# Side-chain replacements in a nanobody against the YgaB-like protein of Bacillales

Target, the YgaB-like protein: MAVFEELVGRQMKIMDKLLALQSDIERCQEFEKTLTALGEMEELEALQKEIACKKRELDEIQELFQKQTKQVIMTFQKLEEPSSL

Starting nanobody, numbered sequentially along its chain: QVQLQESGGGLVQAGESLRLSCAASGGTSSIQTSGWFRQAPGKEREFVASIIWSDGRTYAMDFVKGRFTISRDNSKNTLYLQMNSLKPEDTAVYYCAALNLSVILRKSKFYQYWGQGTQVTVSS

Predicted structure:
């Protein structure tokens, strides 16, 4: 129970981080349109590099989320198995 | 509404140090990047340094590199600028500014929130 509950807690924190990063990327992409319209090329280049970095981080967090989801499922399946009865 | 209040300015002699503070209040969860700008009399407002709150990455312009250090205290929603080895050319009104993106932007027109400024005067 304690190991399973800890794994679920970690999964919830990863989900929160994933959602926050997705929202941050969306705000940056909306601002990218503004910089493009204004012709601010130096700031646009810096923002595009930052967006690419955030997207790589998002991919890493998504992979971690998938791997830990498997851990939660496997731990839950072990809790469902009959013991010596 | 986000409100920014600078403090710590004053009159000092060349070679001395000052530490500026910027306390943030009101809706501070929307602050993602904060920084310092300065404006000398008759000059345009210029970028000095900034920090991304989430990860602590900083950027400082070459004219202050090695002398000024930007930092933050997340628990107090307070931004700091440690200014060492001050020169007469550092004399300006220093402004705290913030924006709702996690990115280093160096032009003042992209910052959404501004303090009222604090005067720093460095005599020779």
């Amino acid at each position: 129970m304690a190991v399973f509950e800890e794994l679920v807690g970690r999964q919830m924190k990863i989900m929160d981080k994933l959602l926050a990063l997705q929202s941050d990327i969306e705000r940056c992409q909306e601002f990218e349109k503004t910089l493009t319209a204004l012709g601010e090329m130096e700031e646009l280049e810096a923002l595009q590099k930052e967006i690419a970095c955030k997207k790589r981080e998002l991919d890493e967090i998504q992979e971690l989320f998938q791997k830990q989801t498997k851990q939660v499922i496997m731990t839950f399946q072990k809790l469902e198995e009959p013991s010596s009865l | 509404q986000v409100q920014l209040q600078e403090s710590g300015g004053g009159l000092v002699q060349a070679g001395e140090s000052l530490r500026l503070s910027c306390a943030a209040s009101g809706g501070t969860s929307s602050i993602q990047t904060s920084g310092w700008f300065r404006q000398a009399p008759g000059k345009e407002r210029e970028f000095v340094a900034s920090i991304i709150w989430s990860d602590g990455r900083t950027y400082a312009m070459d004219f202050v590199k090695g002398r000024f250090t930007i930092s933050r205290d997340n628990s107090k929603n307070t931004l700091y600028l440690q200014m060492n080895s001050l020169k007469p050319e550092d004399t300006a009104v220093y402004y705290c500014a913030a924006l709702n993106l996690s990115v280093i932007l160096r032009k003042s027109k992209f910052y959404q929130y501004w303090g009222q400024g604090t005067q720093v005067t460095v005599s020779s």

Every structure and effect on binding described here was a computational prediction, and none was measured.

## CDR2, CDR3 and the surface from target Phe31 to Glu50

In the first round, changing binder serine 102 to arginine and leucine 105 to valine left predicted potency about the same. Arg102 lay against target Asp24 and made a backbone hydrogen bond to target Lys54, both of which the serine had only grazed. Val105 kept the leucine's contact with target Phe31 but no longer reached target Glu43. A gain and a loss may have cancelled out. The starting design remained the reference, the best design so far and the basis for the next round.

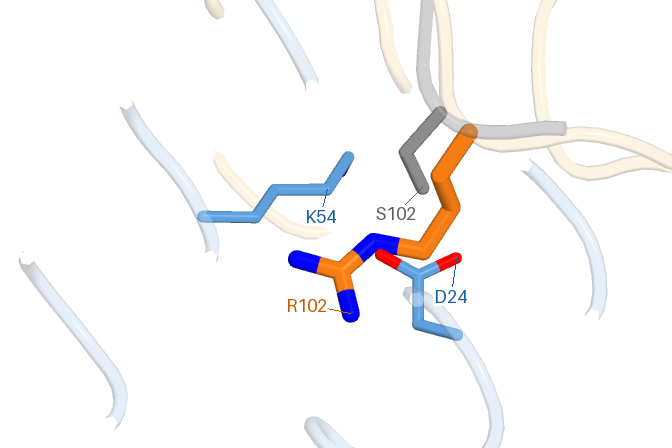
Serine 102 to arginine, with the old side chain in gray, the new one in orange, and target Asp24 and Lys54 in blue. In every panel, a dashed line is a polar contact in that particular model; the text follows the consensus of the predictions, so the two can differ.

In round two, the predicted outcome of arginine 57 to tyrosine with leucine 105 to tyrosine was a large loss of binding. Binder Arg57 had formed a salt bridge with target Glu50, while Leu105 had rested on target Phe31 and Glu43. The variant could not be placed reliably on the target, and the effects of the two replacements could not be separated.

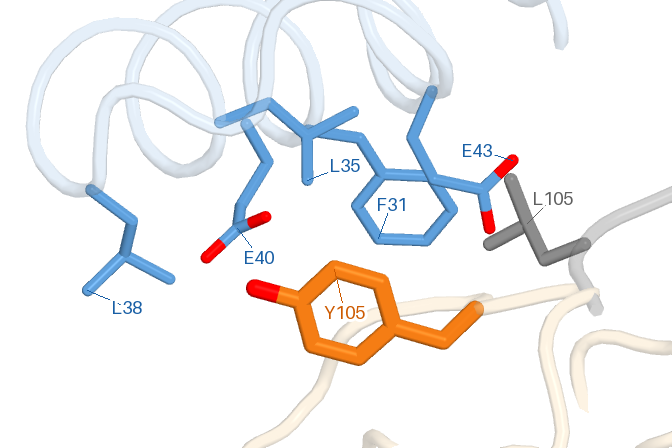
Leucine 105 to tyrosine, with target Phe31, Leu35, Leu38, Glu40 and Glu43.

Bearing only leucine 105 to aspartate, the binder of round three was predicted to bind far less strongly. No dependable binding arrangement emerged. Aspartate would have put a negative charge beside the ring of target Phe31 and the like charge of target Glu43, probably a poor exchange for a hydrocarbon side chain.

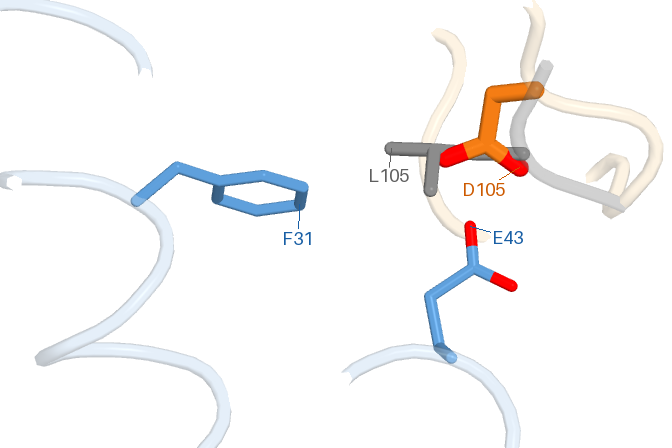
Leucine 105 to aspartate, beside target Phe31 and Glu43.

Round four examined arginine 106 to tyrosine, and computed binding was roughly on a par with the reference. Binder Tyr106 preserved the backbone hydrogen bond to target Glu43 and also leaned against that residue. A bond made through the backbone can survive a change of side chain, which may explain the tolerance. The replacement was not kept.

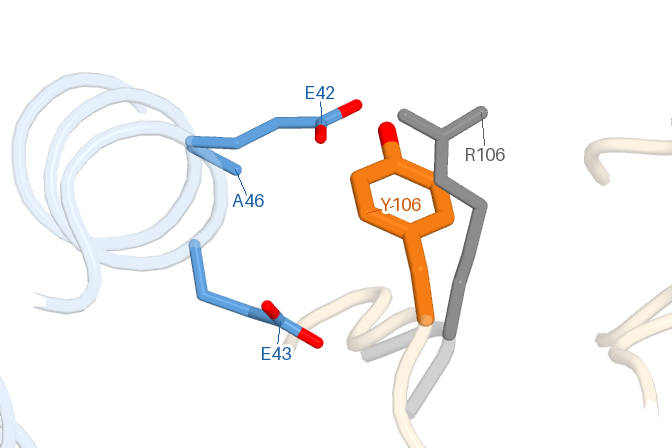
Arginine 106 to tyrosine, with target Glu42, Glu43 and Ala46.

With valine 103 to tryptophan in round five, the modelled interaction was disfavoured. Binder Val103 had fitted against target Leu47 and Glu50, whereas the variant had no trustworthy position on the target. The indole ring was perhaps too bulky to sit so close to the helix.

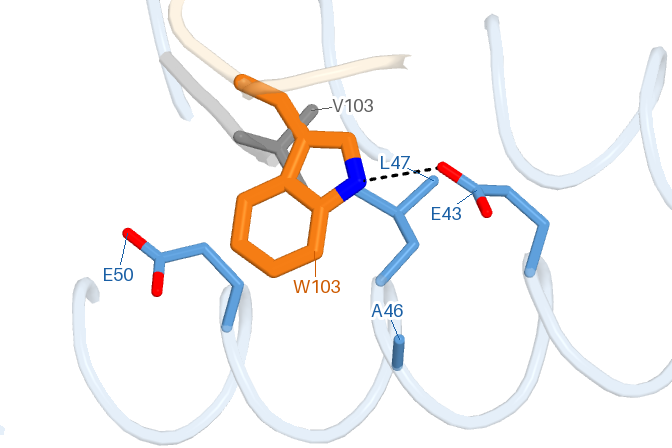
Valine 103 to tryptophan, with target Glu43, Ala46, Leu47 and Glu50.

## CDR1, CDR3 and the helix bearing target Asp24 and Arg27

In round six, glutamine 32 to arginine with lysine 107 to asparagine rendered the binder more potent in the prediction. Gln32 had only brushed target Arg27, whereas Arg32 formed a salt bridge with target Asp24, despite lying near the like charge of Arg27. Asn107 exchanged the lysine's packing and salt bridge with target Glu40 for a backbone hydrogen bond to target Glu43.

Among other adjustments, binder Ile104 gained a backbone hydrogen bond to target Glu50, and binder Lys109 lost its own salt bridge to Glu40. Pairing with Glu40 therefore appeared dispensable, although this round could not assign the gain to either replacement. Both were carried forward in the new reference.

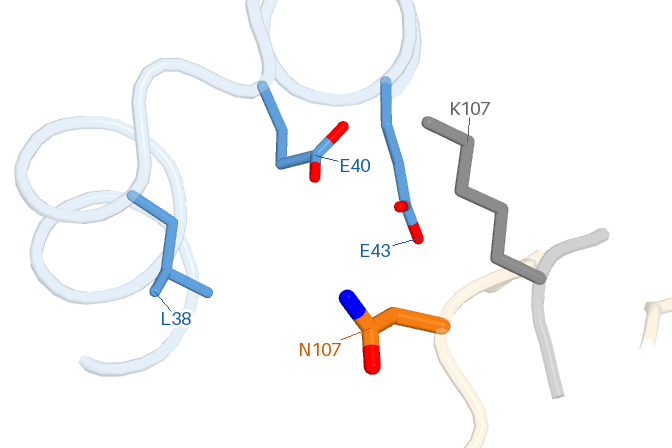
Lysine 107 to asparagine, with target Leu38, Glu40 and Glu43.

The computed outcome of round seven, leucine 101 to phenylalanine with lysine 109 to arginine, was a steep loss of binding. Leu101 had touched target Asp24, Arg27, Cys28 and Phe31, but Phe101 retained only Arg27 and Phe31. Binder position 109 moved its contact from target Thr34 to Leu38, and the backbone hydrogen bonds of binder Asn100 and Ile104 disappeared. The rigid ring may have displaced the loop, though the arginine could also have contributed.

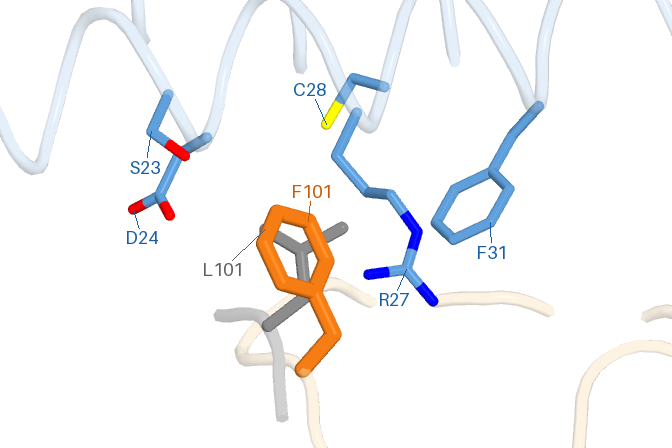
Leucine 101 to phenylalanine, with target Asp24, Arg27, Cys28 and Phe31.

Carrying leucine 101 to threonine, the binder of round eight was predicted to bind more strongly. Thr101 gave up target Cys28 but stayed against Asp24, Arg27 and Phe31. Binder Leu99 and Val103 now met target Phe31, with Val103 leaving target Glu50, and binder Asn100 settled against target Arg27. The smaller side chain seemingly let its neighbours close in on the helix. This design became the reference.

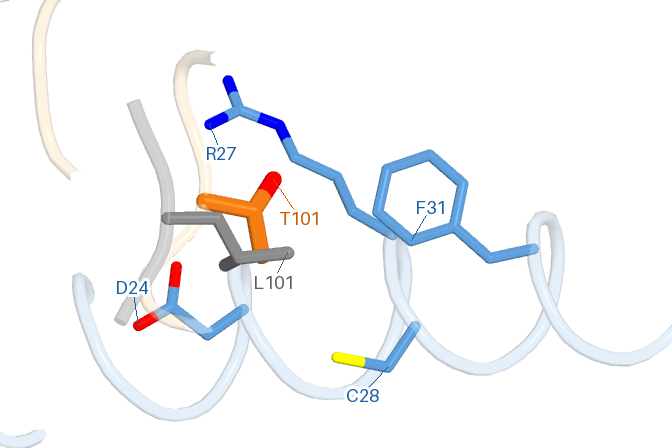
Leucine 101 to threonine, with target Asp24, Arg27, Cys28 and Phe31.

## The middle of CDR3 and the partners of target Glu50

Round nine tested isoleucine 104 to asparagine, and the result was a loss of predicted binding relative to the new reference. Ile104 had made a backbone hydrogen bond to target Glu50, while Asn104 held no consistent contact with the target. Isoleucine branches close to the backbone and restricts its shape, so it may have kept that bond aligned.

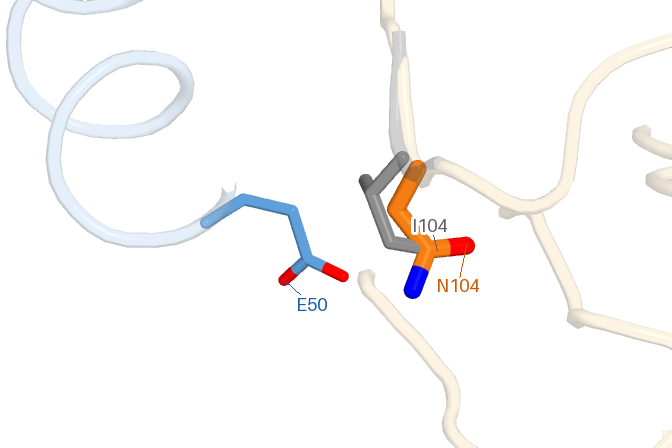
Isoleucine 104 to asparagine, with target Glu50.

Under threonine 101 to arginine in round ten, the computed interaction was strongly disfavoured. Thr101 had nestled among target Asp24, Arg27 and Phe31, but the variant yielded no convincing complex. Although arginine could in principle pair with Asp24, its length and the nearby positive charge of Arg27 probably worked against it.

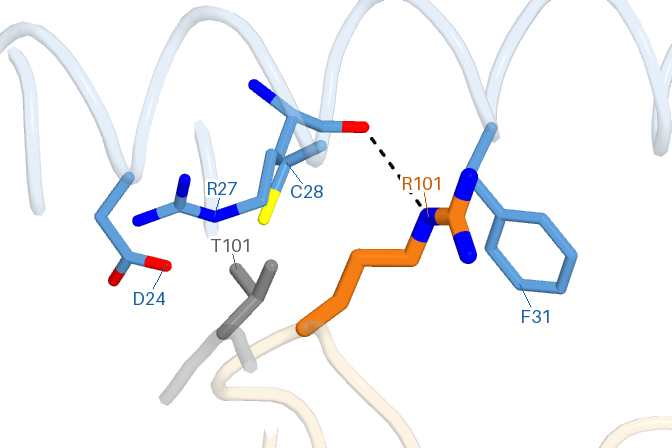
Threonine 101 to arginine, with target Asp24, Arg27, Cys28 and Phe31.

In round eleven, isoleucine 104 to leucine with arginine 106 to leucine made the binder far less potent as modelled. Its placement became uncertain. In the reference, the backbones of these residues had bonded to target Glu50 and Glu43 respectively, and Arg106 had also formed a salt bridge with target Glu42. Leucine could not supply that charge, but the altered branching at position 104 may have mattered too.

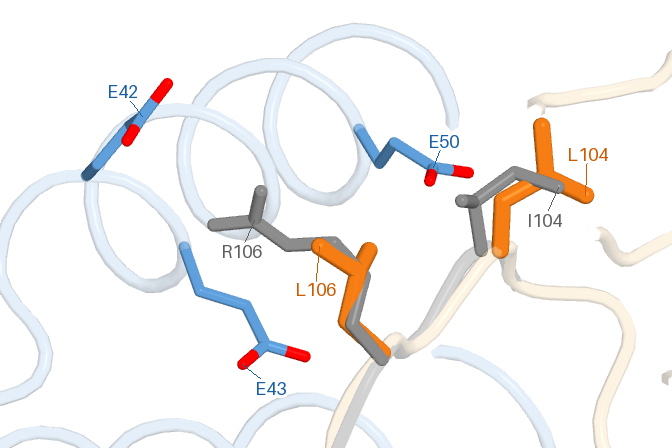
Arginine 106 to leucine and isoleucine 104 to leucine, laid onto the reference pose, with target Glu42, Glu43 and Glu50.

In round twelve, the predicted outcome of arginine 57 to tyrosine alone was a large loss of binding. The replacement removed the charge that had paired with target Glu50, and no reliable arrangement was found. Unlike round two, this isolated binder Arg57, suggesting that its salt bridge was an important anchor outside CDR3.

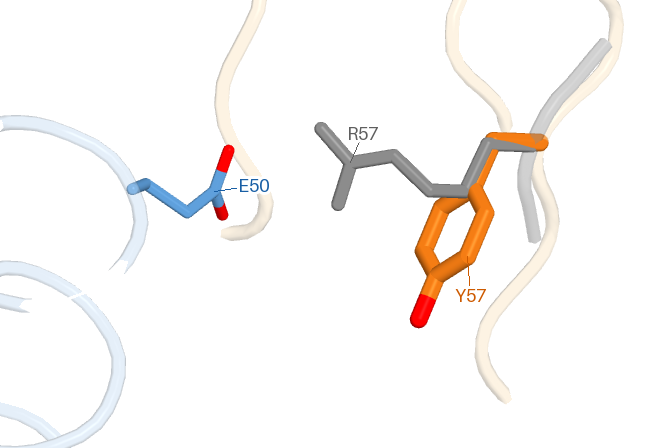
Arginine 57 to tyrosine, laid onto the reference pose, with target Glu50.

## Around target Asp24, Arg27 and Cys28

Bearing arginine 32 to histidine, the binder of round thirteen was expected to bind much less strongly. The salt bridge to target Asp24 gave way to a hydrogen bond and packing with target Arg27. The binder shifted, its Thr101 losing target Asp24 and Arg27 and its Leu99 losing target Phe31. New contacts, including a hydrogen bond from binder Ser102 to Asp24, did not compensate. Histidine, shorter and mostly neutral, apparently could not stand in for the arginine's reach and charge.

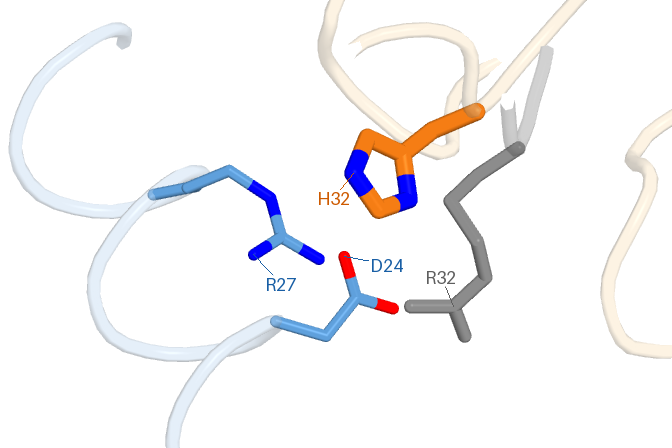
Arginine 32 to histidine, with target Asp24 and Arg27.

Round fourteen examined threonine 101 to glutamate with valine 103 to proline, and predicted binding fell far below the reference. Thr101 had adjoined target Asp24, and Val103 had covered target Cys28 and Phe31, but the variant's contacts could not be established. Repulsion between glutamate and Asp24 was one plausible cause, and distortion of the loop by proline another.

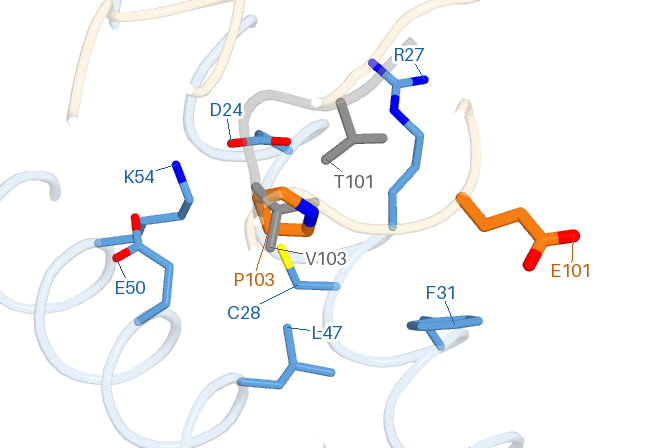
Valine 103 to proline and threonine 101 to glutamate, with target residues including Asp24, Cys28, Phe31 and Glu50.

With arginine 32 to tyrosine and threonine 101 to leucine in round fifteen, the modelled interaction was heavily disfavoured. Like histidine, Tyr32 hydrogen-bonded to target Arg27 and lay against it, with no salt bridge to target Asp24. Leu101 regained target Cys28 but lost Asp24, and the packing that binder Leu99 and Asn100 had acquired in round eight vanished. Earlier single replacements suggested that both changes carried a cost.

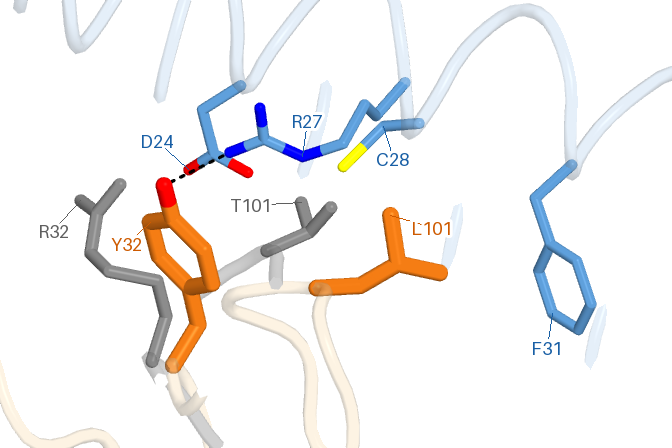
Threonine 101 to leucine and arginine 32 to tyrosine, with target Asp24, Arg27, Cys28 and Phe31.

In round sixteen, asparagine 100 to glutamine with isoleucine 104 to histidine lowered the binder's predicted potency. Gln100 kept the backbone hydrogen bond to target Arg27 but no longer packed against it. His104 only skimmed target Glu50, where isoleucine had made a backbone hydrogen bond. Each position lost something, so neither could be singled out.

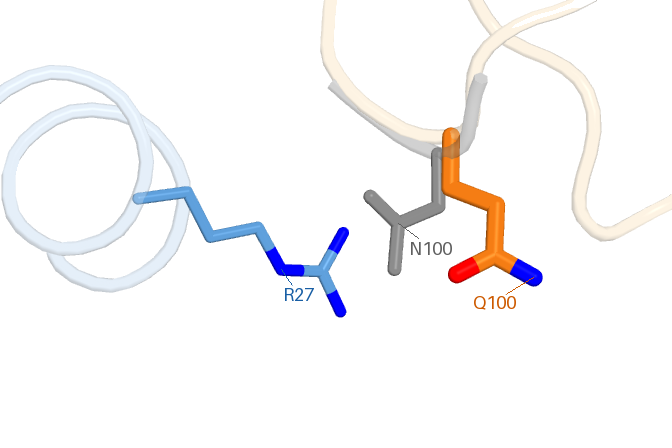
Asparagine 100 to glutamine, beside target Arg27.

## The hydrophobic patch at target Phe31

The computed outcome of valine 103 to serine in round seventeen was a loss of binding. Ser103 formed a hydrogen bond with target Glu50 but abandoned the valine's contacts with target Cys28 and Phe31. A polar bond must compete with water, and this one probably did not repay the lost hydrophobic packing.

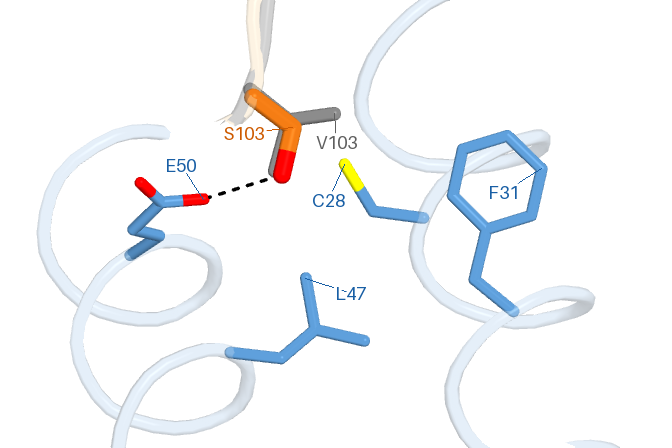
Valine 103 to serine, with target Cys28, Phe31, Leu47 and Glu50.

Carrying isoleucine 104 to histidine and phenylalanine 110 to arginine, the binder of round eighteen was predicted to bind far more weakly. Phe110 had rested on target Phe31, Thr34 and Leu35. Of these, Arg110 kept only Leu35, while forming salt bridges with target Glu40 and Glu43. The binder shifted, its His104 had no lasting contact, and its Leu99 left Phe31. The added salt bridges evidently did not offset the combined losses.

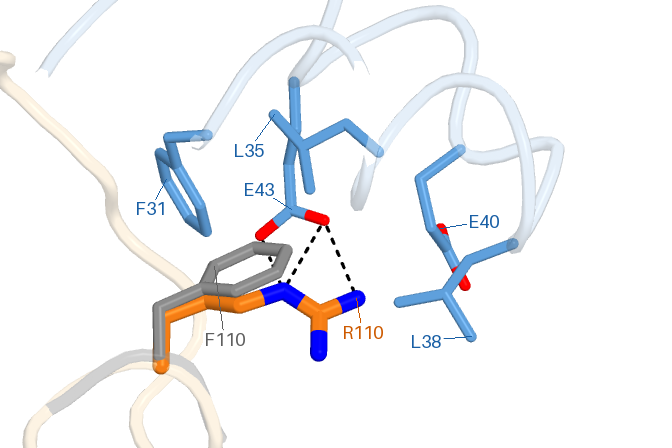
Phenylalanine 110 to arginine, with the old binder laid onto the new pose, near target Phe31, Leu35, Glu40 and Glu43.

Under isoleucine 104 to valine and phenylalanine 110 to tyrosine in round nineteen, the predicted interaction was sharply disfavoured. Val104, branched like isoleucine, preserved the backbone hydrogen bond to target Glu50. Tyr110 stayed on target Phe31 and Thr34 but lost Leu35, while binder Leu99 left Phe31 and binder Asn107 lost its bond to target Glu43. The hydroxyl may have suited this nonpolar patch poorly, but these modest changes did not fully explain so large a drop, and neither replacement was tested alone.

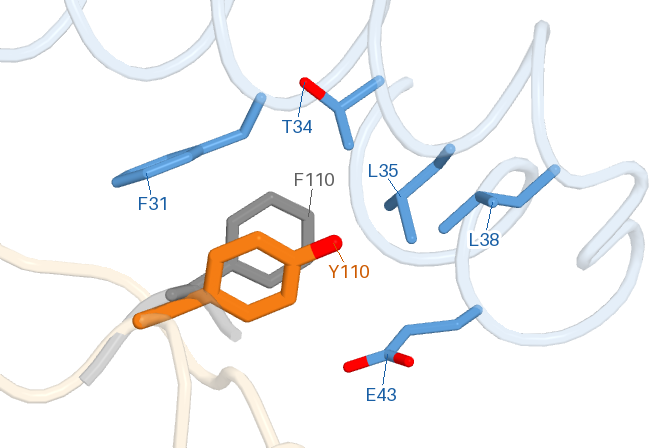
Phenylalanine 110 to tyrosine, with target Phe31, Thr34, Leu35, Leu38 and Glu43.

## The interface as a whole

The best design came from round eight and combined glutamine 32 to arginine, leucine 101 to threonine and lysine 107 to asparagine. Its predicted binding was far better than that of the starting nanobody, and its interface was modelled with moderate confidence.

Final sequence: QVQLQESGGGLVQAGESLRLSCAASGGTSSIRTSGWFRQAPGKEREFVASIIWSDGRTYAMDFVKGRFTISRDNSKNTLYLQMNSLKPEDTAVYYCAALNTSVILRNSKFYQYWGQGTQVTVSS

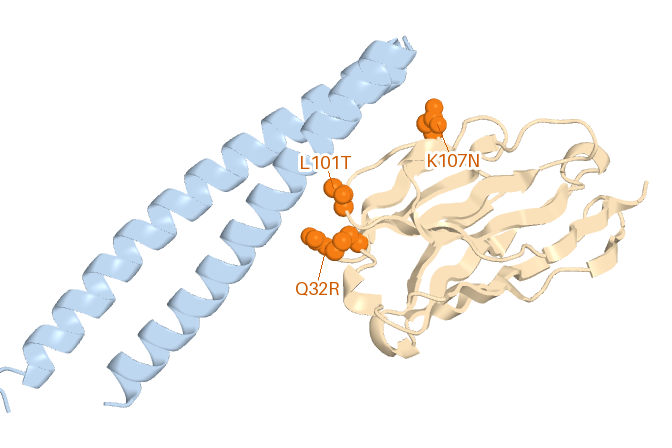
The final complex, with the target in pale blue, the binder in pale orange, and side chains that differ from the start as orange spheres.

The predictions favoured a binder that surrounded target Phe31 with its Leu99, Thr101, Val103, Leu105 and Phe110. Position 101 did best with a small, uncharged side chain, 103 with a compact hydrophobic one, and 105 with an aliphatic one. Phenylalanine seemed preferable at 110, though alternatives were tried only alongside other replacements.

Around that core, the predictions favoured arginines at binder positions 32 and 57, paired with target Asp24 and Glu50. Binder Arg106 added a salt bridge to target Glu42, although tyrosine had been tolerated there in the starting design. Backbone hydrogen bonds from binder positions 100, 102, 104, 106 and 107 fastened the loop, and the one at 104 appeared to need a side chain branched like isoleucine.

The modelled results argued against bulky or charged residues at binder position 101, tryptophan or serine at 103, polar residues at 104, an acid at 105, and removal of Arg32 or Arg57. They also argued against giving up packing on target Phe31 in return for new polar contacts.